# Designing a minibinder against PleD

Our target was the response regulator PleD from Paeniclostridium sordellii, possibly just one domain of it. The site spanned several helices and neighbouring loops, mixing aromatic, aliphatic and polar side chains. Every structure and outcome here was computed; no binding was measured.

Target sequence: MTNLYNRKYLDYYMKKNKKHIVNNNISVILTDIDYFKNYNDSYGHIKGDKVIKEVANSIIENIKNYGIAIRYGGEEIVIVLPNTNIDEAKIIANKIQSSISEKNIEHKHSNVSDKLTISMGVYSKVYLYNDNIYSIIDNADKALYKAKSNGKNRYEIH

Starting binder, 63 residues: PPPPPPDDDEIFARRFRNPEGMTEDQLYNAILVAELRAEQGDEEAAEDLREFRDALERKERAQ

Folding the sequences together gives this model.
Amino acid sequence: MTNLYNRKYLDYYMKKNKKHIVNNNISVILTDIDYFKNYNDSYGHIKGDKVIKEVANSIIENIKNYGIAIRYGGEEIVIVLPNTNIDEAKIIANKIQSSISEKNIEHKHSNVSDKLTISMGVYSKVYLYNDNIYSIIDNADKALYKAKSNGKNRYEIH
Amino acid sequence: PPPPPPDDDEIFARRFRNPEGMTEDQLYNAILVAELRAEQGDEEAAEDLREFRDALERKERAQ
Repeated sequence: MTNLYNRKYLDYYMKKNKKHIVNNNISVILTDIDYFKNYNDSYGHIKGDKVIKEVANSIIENIKNYGIAIRYGGEEIVIVLPNTNIDEAKIIANKIQSSISEKNIEHKHSNVSDKLTISMGVYSKVYLYNDNIYSIIDNADKALYKAKSNGKNRYEIH
Repeated sequence: PPPPPPDDDEIFARRFRNPEGMTEDQLYNAILVAELRAEQGDEEAAEDLREFRDALERKERAQ
């Protein structure tokens, strides 16, 4: 369906790249499509699947070789960016937001906009030898929750 | 007068579009991702991989 990787691949990626990640900044961006259940209910699951594919493609184009995108849940995509500090992650988040906005995808049943939008949570830290990527993703999820609570269609940082 | 600070596009281009601006750790990560893209049939990945490997080799020689 999408060109996204899964959680098993995330484990492989982190393990294989570990010596080049440890003691460097790592950033994680967790994304969620705003009012996506409403989108599927209104436009059908075939159009919903196409939207997920378009969002995934926008993410992949903006991260290309500098990280990976993982389909983490039904409509949640996690972006893992090794060797990337918070300032760089913010630039990537902004570019993803702009890329999706430029697609101008209609969403008449969103309470945020008449266009499809996404919310994102960003977290960065220096990755230590005994760190766990899933704990880092949990911190990005806290930022995502804040983005949704603050009105959606934005990123927040934890 | 001093030049203006780089904007987001300049920062992004230096880091994410120019292999010569990447650190060795960044290049190793990019090579791994490009190898996986190539395994999935991404035709652009082979050229990216060559560029990253060349840049890594040049950076290692300069040390």

Each candidate was built on, and compared with, the best design so far: the incumbent.

## 1. L36E

Binder L36, in helix 2, lay against target Y9. Computationally, the binder carrying L36E bound unfavorably compared with the incumbent, our starting design. No reliable pose emerged. A charged carboxylate was probably a poor substitute for leucine beside an aromatic ring.

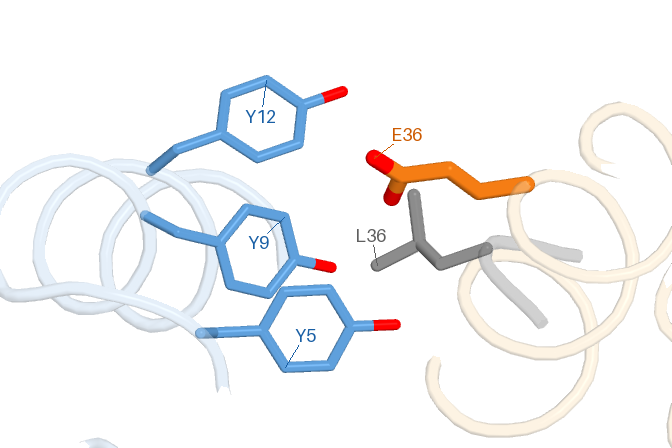
L36E overlaid on the earlier pose near Y5, Y9 and Y12, with the old side chain gray, the new one orange and target residues blue. Here and below, any dashes link polar atoms that lie close in one sampled model; some don't hold up in repeat predictions, and the text doesn't count them.

## 2. F12Y

Binder F12, in helix 1, rested on target I91, I92 and K95. Once F12Y was made, the predicted interaction was strengthened, giving us a new incumbent. Tyrosine still contacted I91 and K95 and hydrogen-bonded to the target's N62 backbone. Its hydroxyl likely added a polar anchor to the ring's packing.

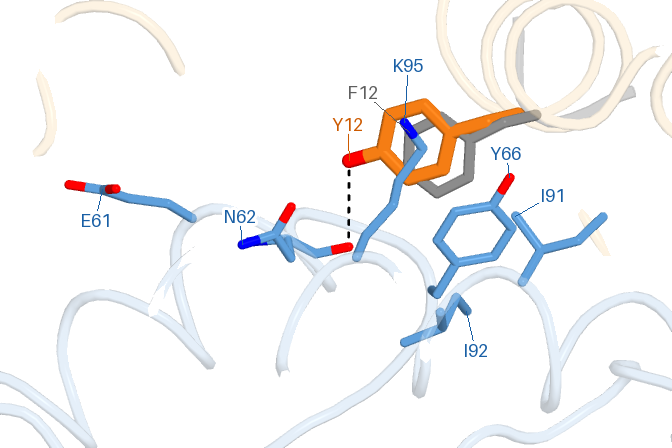
F12Y near target N62, I91 and K95.

## 3. Q26I

Binder Q26, in helix 2, touched target N83 and hydrogen-bonded to its backbone. Q26I was a major setback for predicted binding, leaving the pose uncertain. Isoleucine's side chain cannot hydrogen-bond, and its branching may have fitted this polar loop badly.

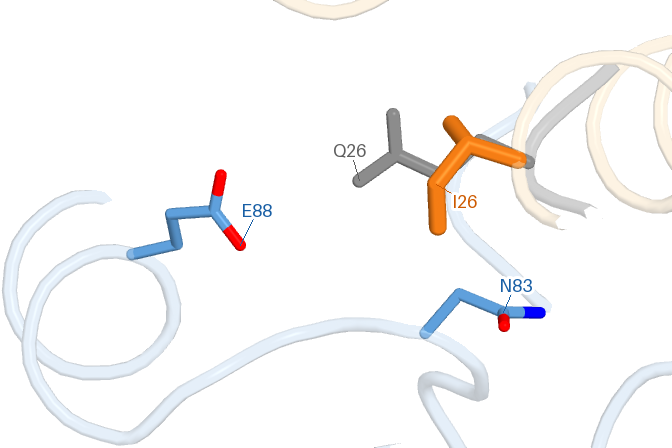
Q26I overlaid on the earlier pose near target N83 and E88.

## 4. A34I/R37K/Q40S

In binder helix 2, A34 grazed target N65, R37 touched and hydrogen-bonded to it, and Q40 met target Y5. Together, these mutations severely hindered modelled binding. Without a dependable pose or separate tests, we could blame none individually.

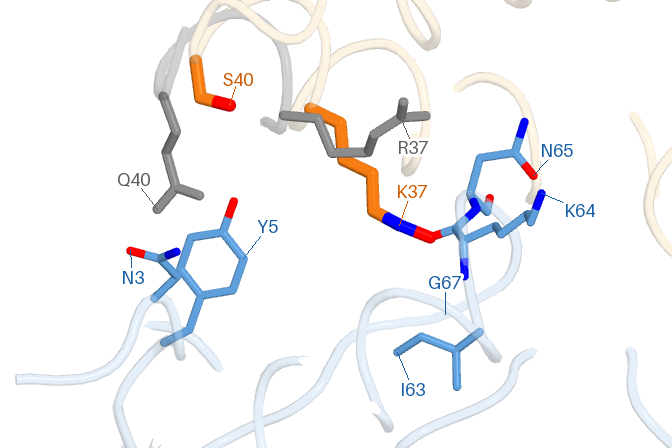
R37K and Q40S near target Y5, K64 and N65.

## 5. Q40N

Binder Q40 leaned on target Y5. Computationally, the binder carrying Q40N bound comparably to the incumbent, which we kept. The shorter amide only brushed Y5, suggesting that this contact contributed little.

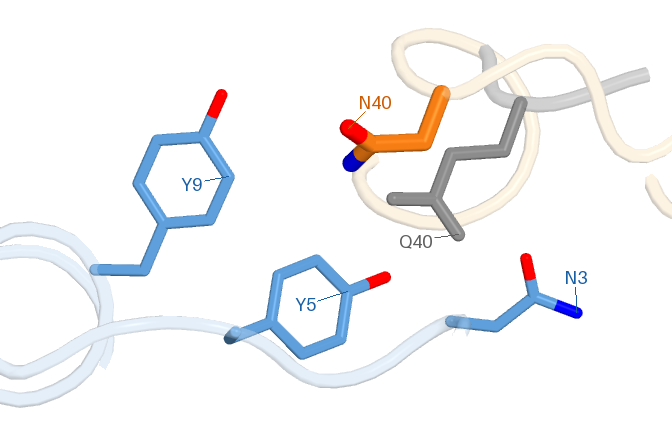
Q40N near target N3, Y5 and Y9.

## 6. R15A/D25E/L36Y

Binder R15, in helix 1, touched target Y66, hydrogen-bonded to T84 and the N83 backbone, and formed a salt bridge with E88. In helix 2, D25 hydrogen-bonded to target H20 and N24, while L36 now rested on target Y5. With all three mutated, the predicted interaction was badly undermined. The pose was unresolved, and any of the changes could have been responsible.

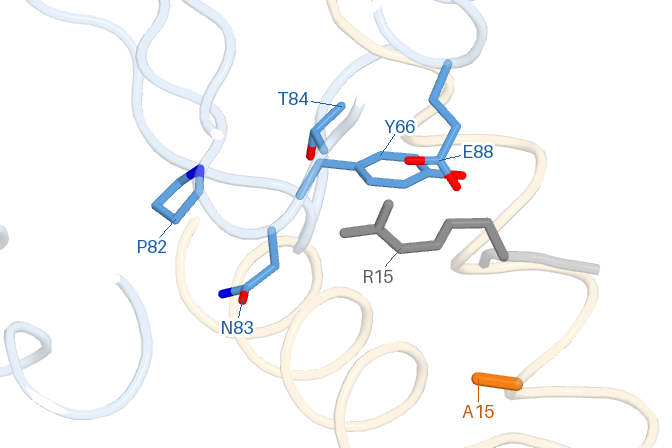
R15A overlaid on the earlier pose near target Y66, N83, T84 and E88.

## 7. D25Q

Binder D25 sat against target H20, hydrogen-bonding to it and N24. Introduced alone, D25Q was a large setback for predicted binding, with no trustworthy pose. Glutamine can hydrogen-bond too, so aspartate's short reach, its charge, or both probably mattered.

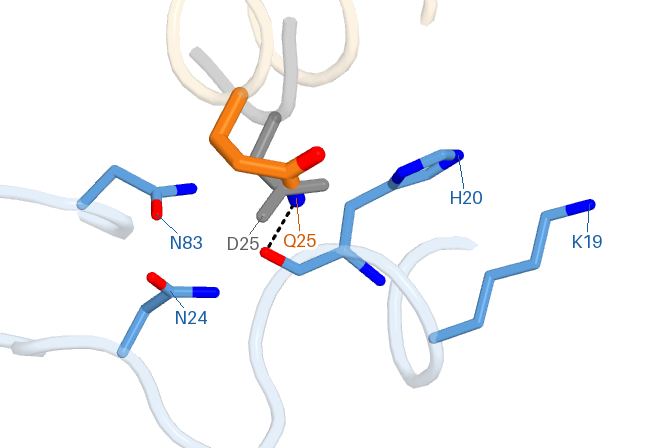
D25Q near target H20 and N24.

## 8. Y12L/R15P/L36M

Binder Y12 contacted target N62, I91 and K95; R15 engaged Y66, N83, T84 and E88; and L36 touched Y5. This combination was binding-neutral in the prediction, and the incumbent stayed. L12 retained only I91 and P15 just skimmed Y66, but M36 spread across target Y5, Y9 and Y13. Flexible methionine may have offset the losses. Evidently, arginine at 15 was not indispensable.

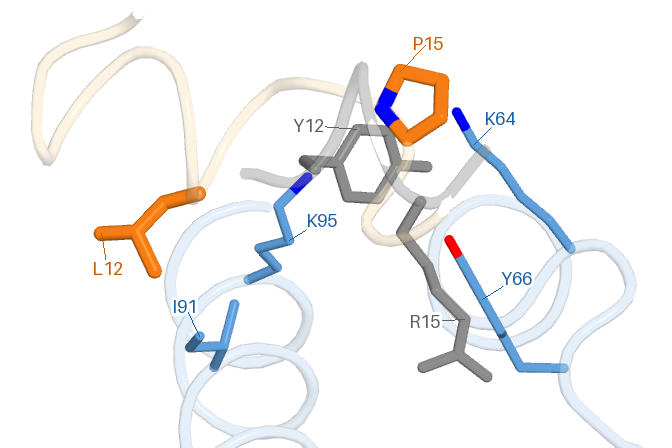
Y12L and R15P near target Y66, I91 and K95, with the old binder overlaid on the new pose.

## 9. Y28S

Binder Y28, in helix 2, lay against target H20. Computationally, the binder carrying Y28S bound far less favorably than the incumbent, and its placement became uncertain. Serine was presumably too small to replace a ring covering the histidine.

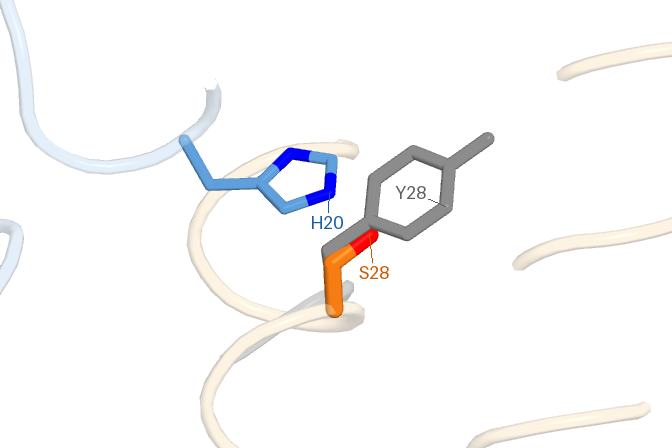
Y28S near target H20.

## 10. F16L

Binder F16, in helix 1, by now made only glancing contact with target Y66. Once F16L was made, the predicted interaction was greatly strengthened, and this became the incumbent. Leucine nestled against target K64 and Y66, while binder Y28 gained contact with target N17 and binder R37 with K64. The smaller side chain may have let both helices settle more snugly.

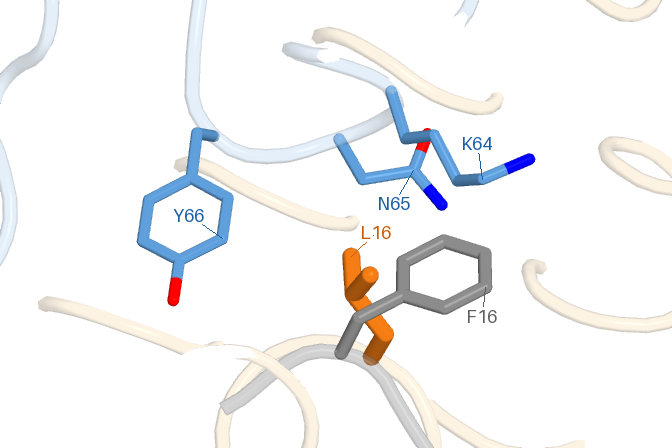
F16L near target K64, N65 and Y66.

## 11. A30S

Binder A30, in helix 2, lightly touched target N65. A30S was a setback for predicted binding. Serine hydrogen-bonded to the N65 backbone, while binder R15 lost a hydrogen bond to the target's P82 backbone. These contacts left the result unexplained, though burying a hydroxyl can cost more than its bond repays.

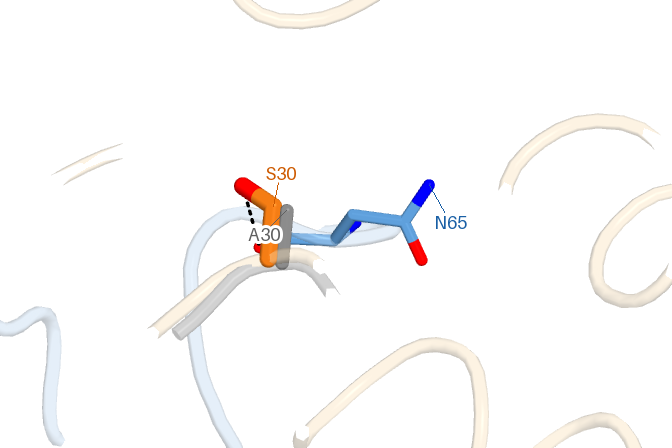
A30S near target N65.

## 12. A13L/A34L/Q40V

Binder A13, in helix 1, had no lasting target contact, A34 grazed target N65, and Q40 now hydrogen-bonded to target Y5. Together, these mutations helped modelled binding, and all were carried forward.

Neither L13 nor V40 steadily touched the target. L34 and binder A30 settled against N65, and binder R37 hydrogen-bonded to the target's K64 backbone. Binder R37 and D48 lost their hydrogen bonds to N65, and R15 its bond to P82. Closer packing around the loop may have outweighed those losses, but no mutation could be credited alone.

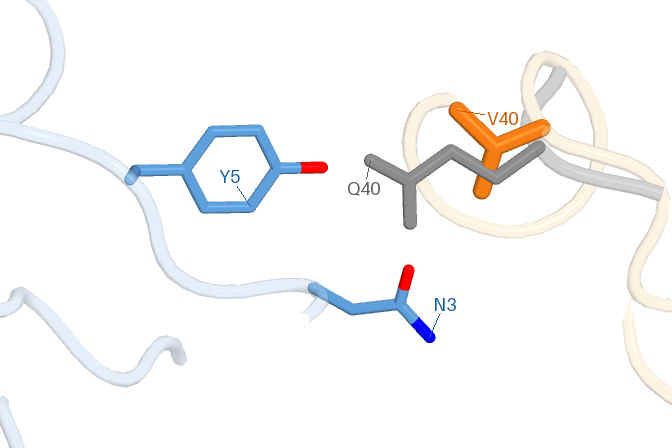
Q40V near target N3 and Y5.

## 13. D25M

Binder D25 still hydrogen-bonded to target H20 and N24. Computationally, the binder carrying D25M bound much less favorably than the incumbent, without a convincing pose. Like glutamine, methionine is longer and uncharged, again suggesting a need for a compact carboxylate.

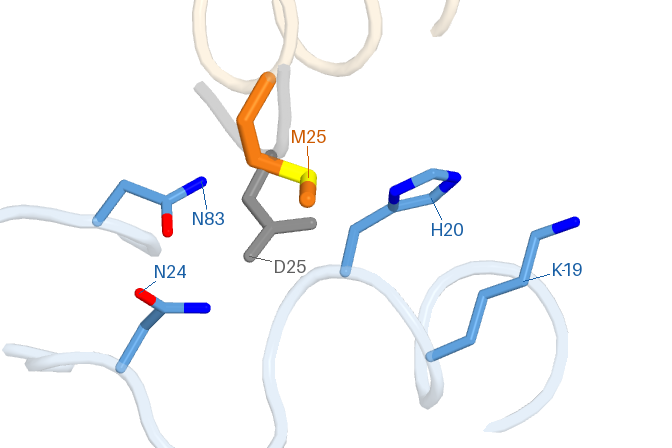
D25M near target H20 and N24.

## 14. R17F/N29I/V40R

Binder R17, in helix 1, and V40 had no persistent target contacts. Binder N29, in helix 2, touched target P82 and hydrogen-bonded to Y13, N17 and the Y66 backbone. Once these mutations were made, the predicted interaction was severely undermined and no pose was dependable. Losing the N29 amide was a plausible cause, which this candidate could not isolate.

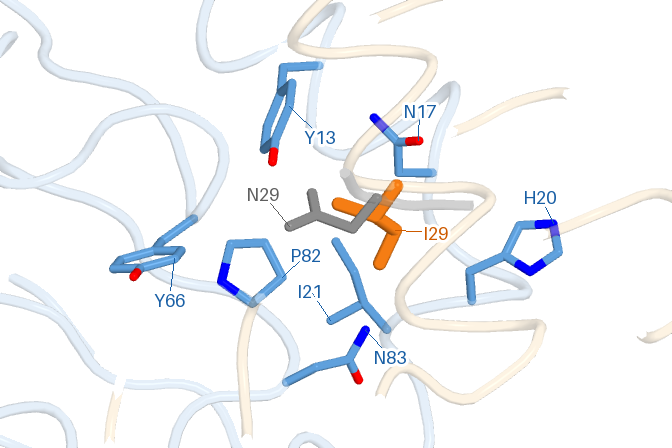
N29I near target Y13, N17, Y66 and P82.

## 15. R15L/D25Y/F52N

Binder R15 engaged target Y66, N83, T84 and E88; D25 held H20 and N24; and F52, in helix 3, brushed N65. This combination was a major setback for predicted binding, leaving no credible pose. The earlier single mutations made D25Y a suspect, though the others may have contributed.

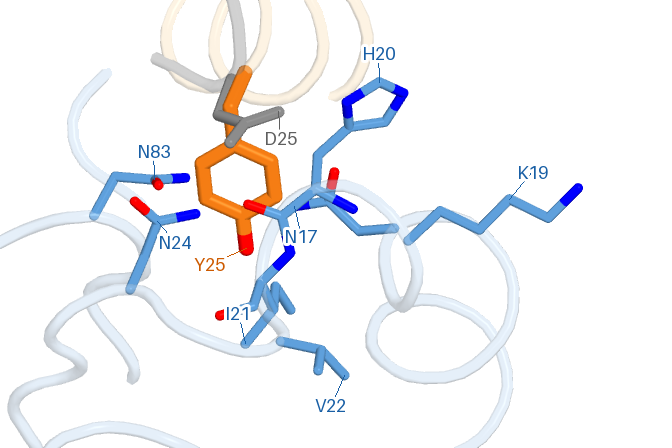
D25Y overlaid on the earlier pose near target H20 and N24.

## 16. N29I

Binder N29 linked target Y13, N17 and the Y66 backbone through hydrogen bonds. On its own, N29I strongly hindered modelled binding. Isoleucine touched target N17, H20 and P82, but those bonds vanished. In helix 1, binder D9 lost its salt bridge to target K95, I11 its contact with I91, and Y12 its packing against N62. The amide probably helped position the whole binder.

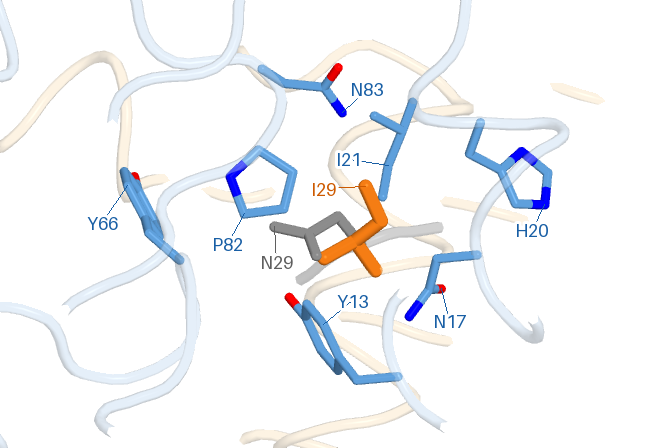
N29I near target Y13, N17, H20, Y66 and P82.

## What this target wants

The best design was candidate 12, carrying F12Y/A13L/F16L/A34L/Q40V. Its interface was modelled confidently, and its predicted binding was far better than the start's.

Final sequence: PPPPPPDDDEIYLRRLRNPEGMTEDQLYNAILVLELRAEVGDEEAAEDLREFRDALERKERAQ

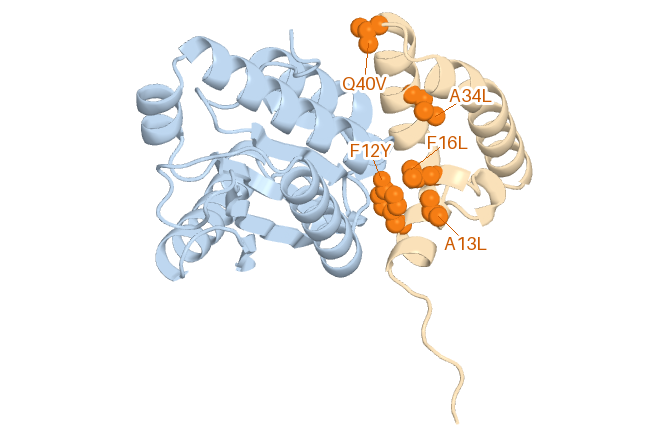
The final complex, with the target pale blue, the binder pale orange and side chains differing from the start as orange spheres.

In binder helix 1, the predictions favored tyrosine over phenylalanine at 12, reaching the target's N62 backbone, and leucine at 16, against target K64 and Y66.

In helix 2, they favored aspartate at 25 for target H20 and N24, glutamine at 26 beside N83, a ring at 28 over H20, and asparagine at 29 for Y13, N17 and Y66. Alanine at 30 and a nonpolar residue at 36 suited their spots. Leucine at 34, against target N65, had support only in combination, while position 40 seemed permissive.

The predictions argued against lengthening or neutralizing D25, putting isoleucine at 26 or 29, shrinking Y28, adding a hydroxyl at 30, or placing a negative charge at 36.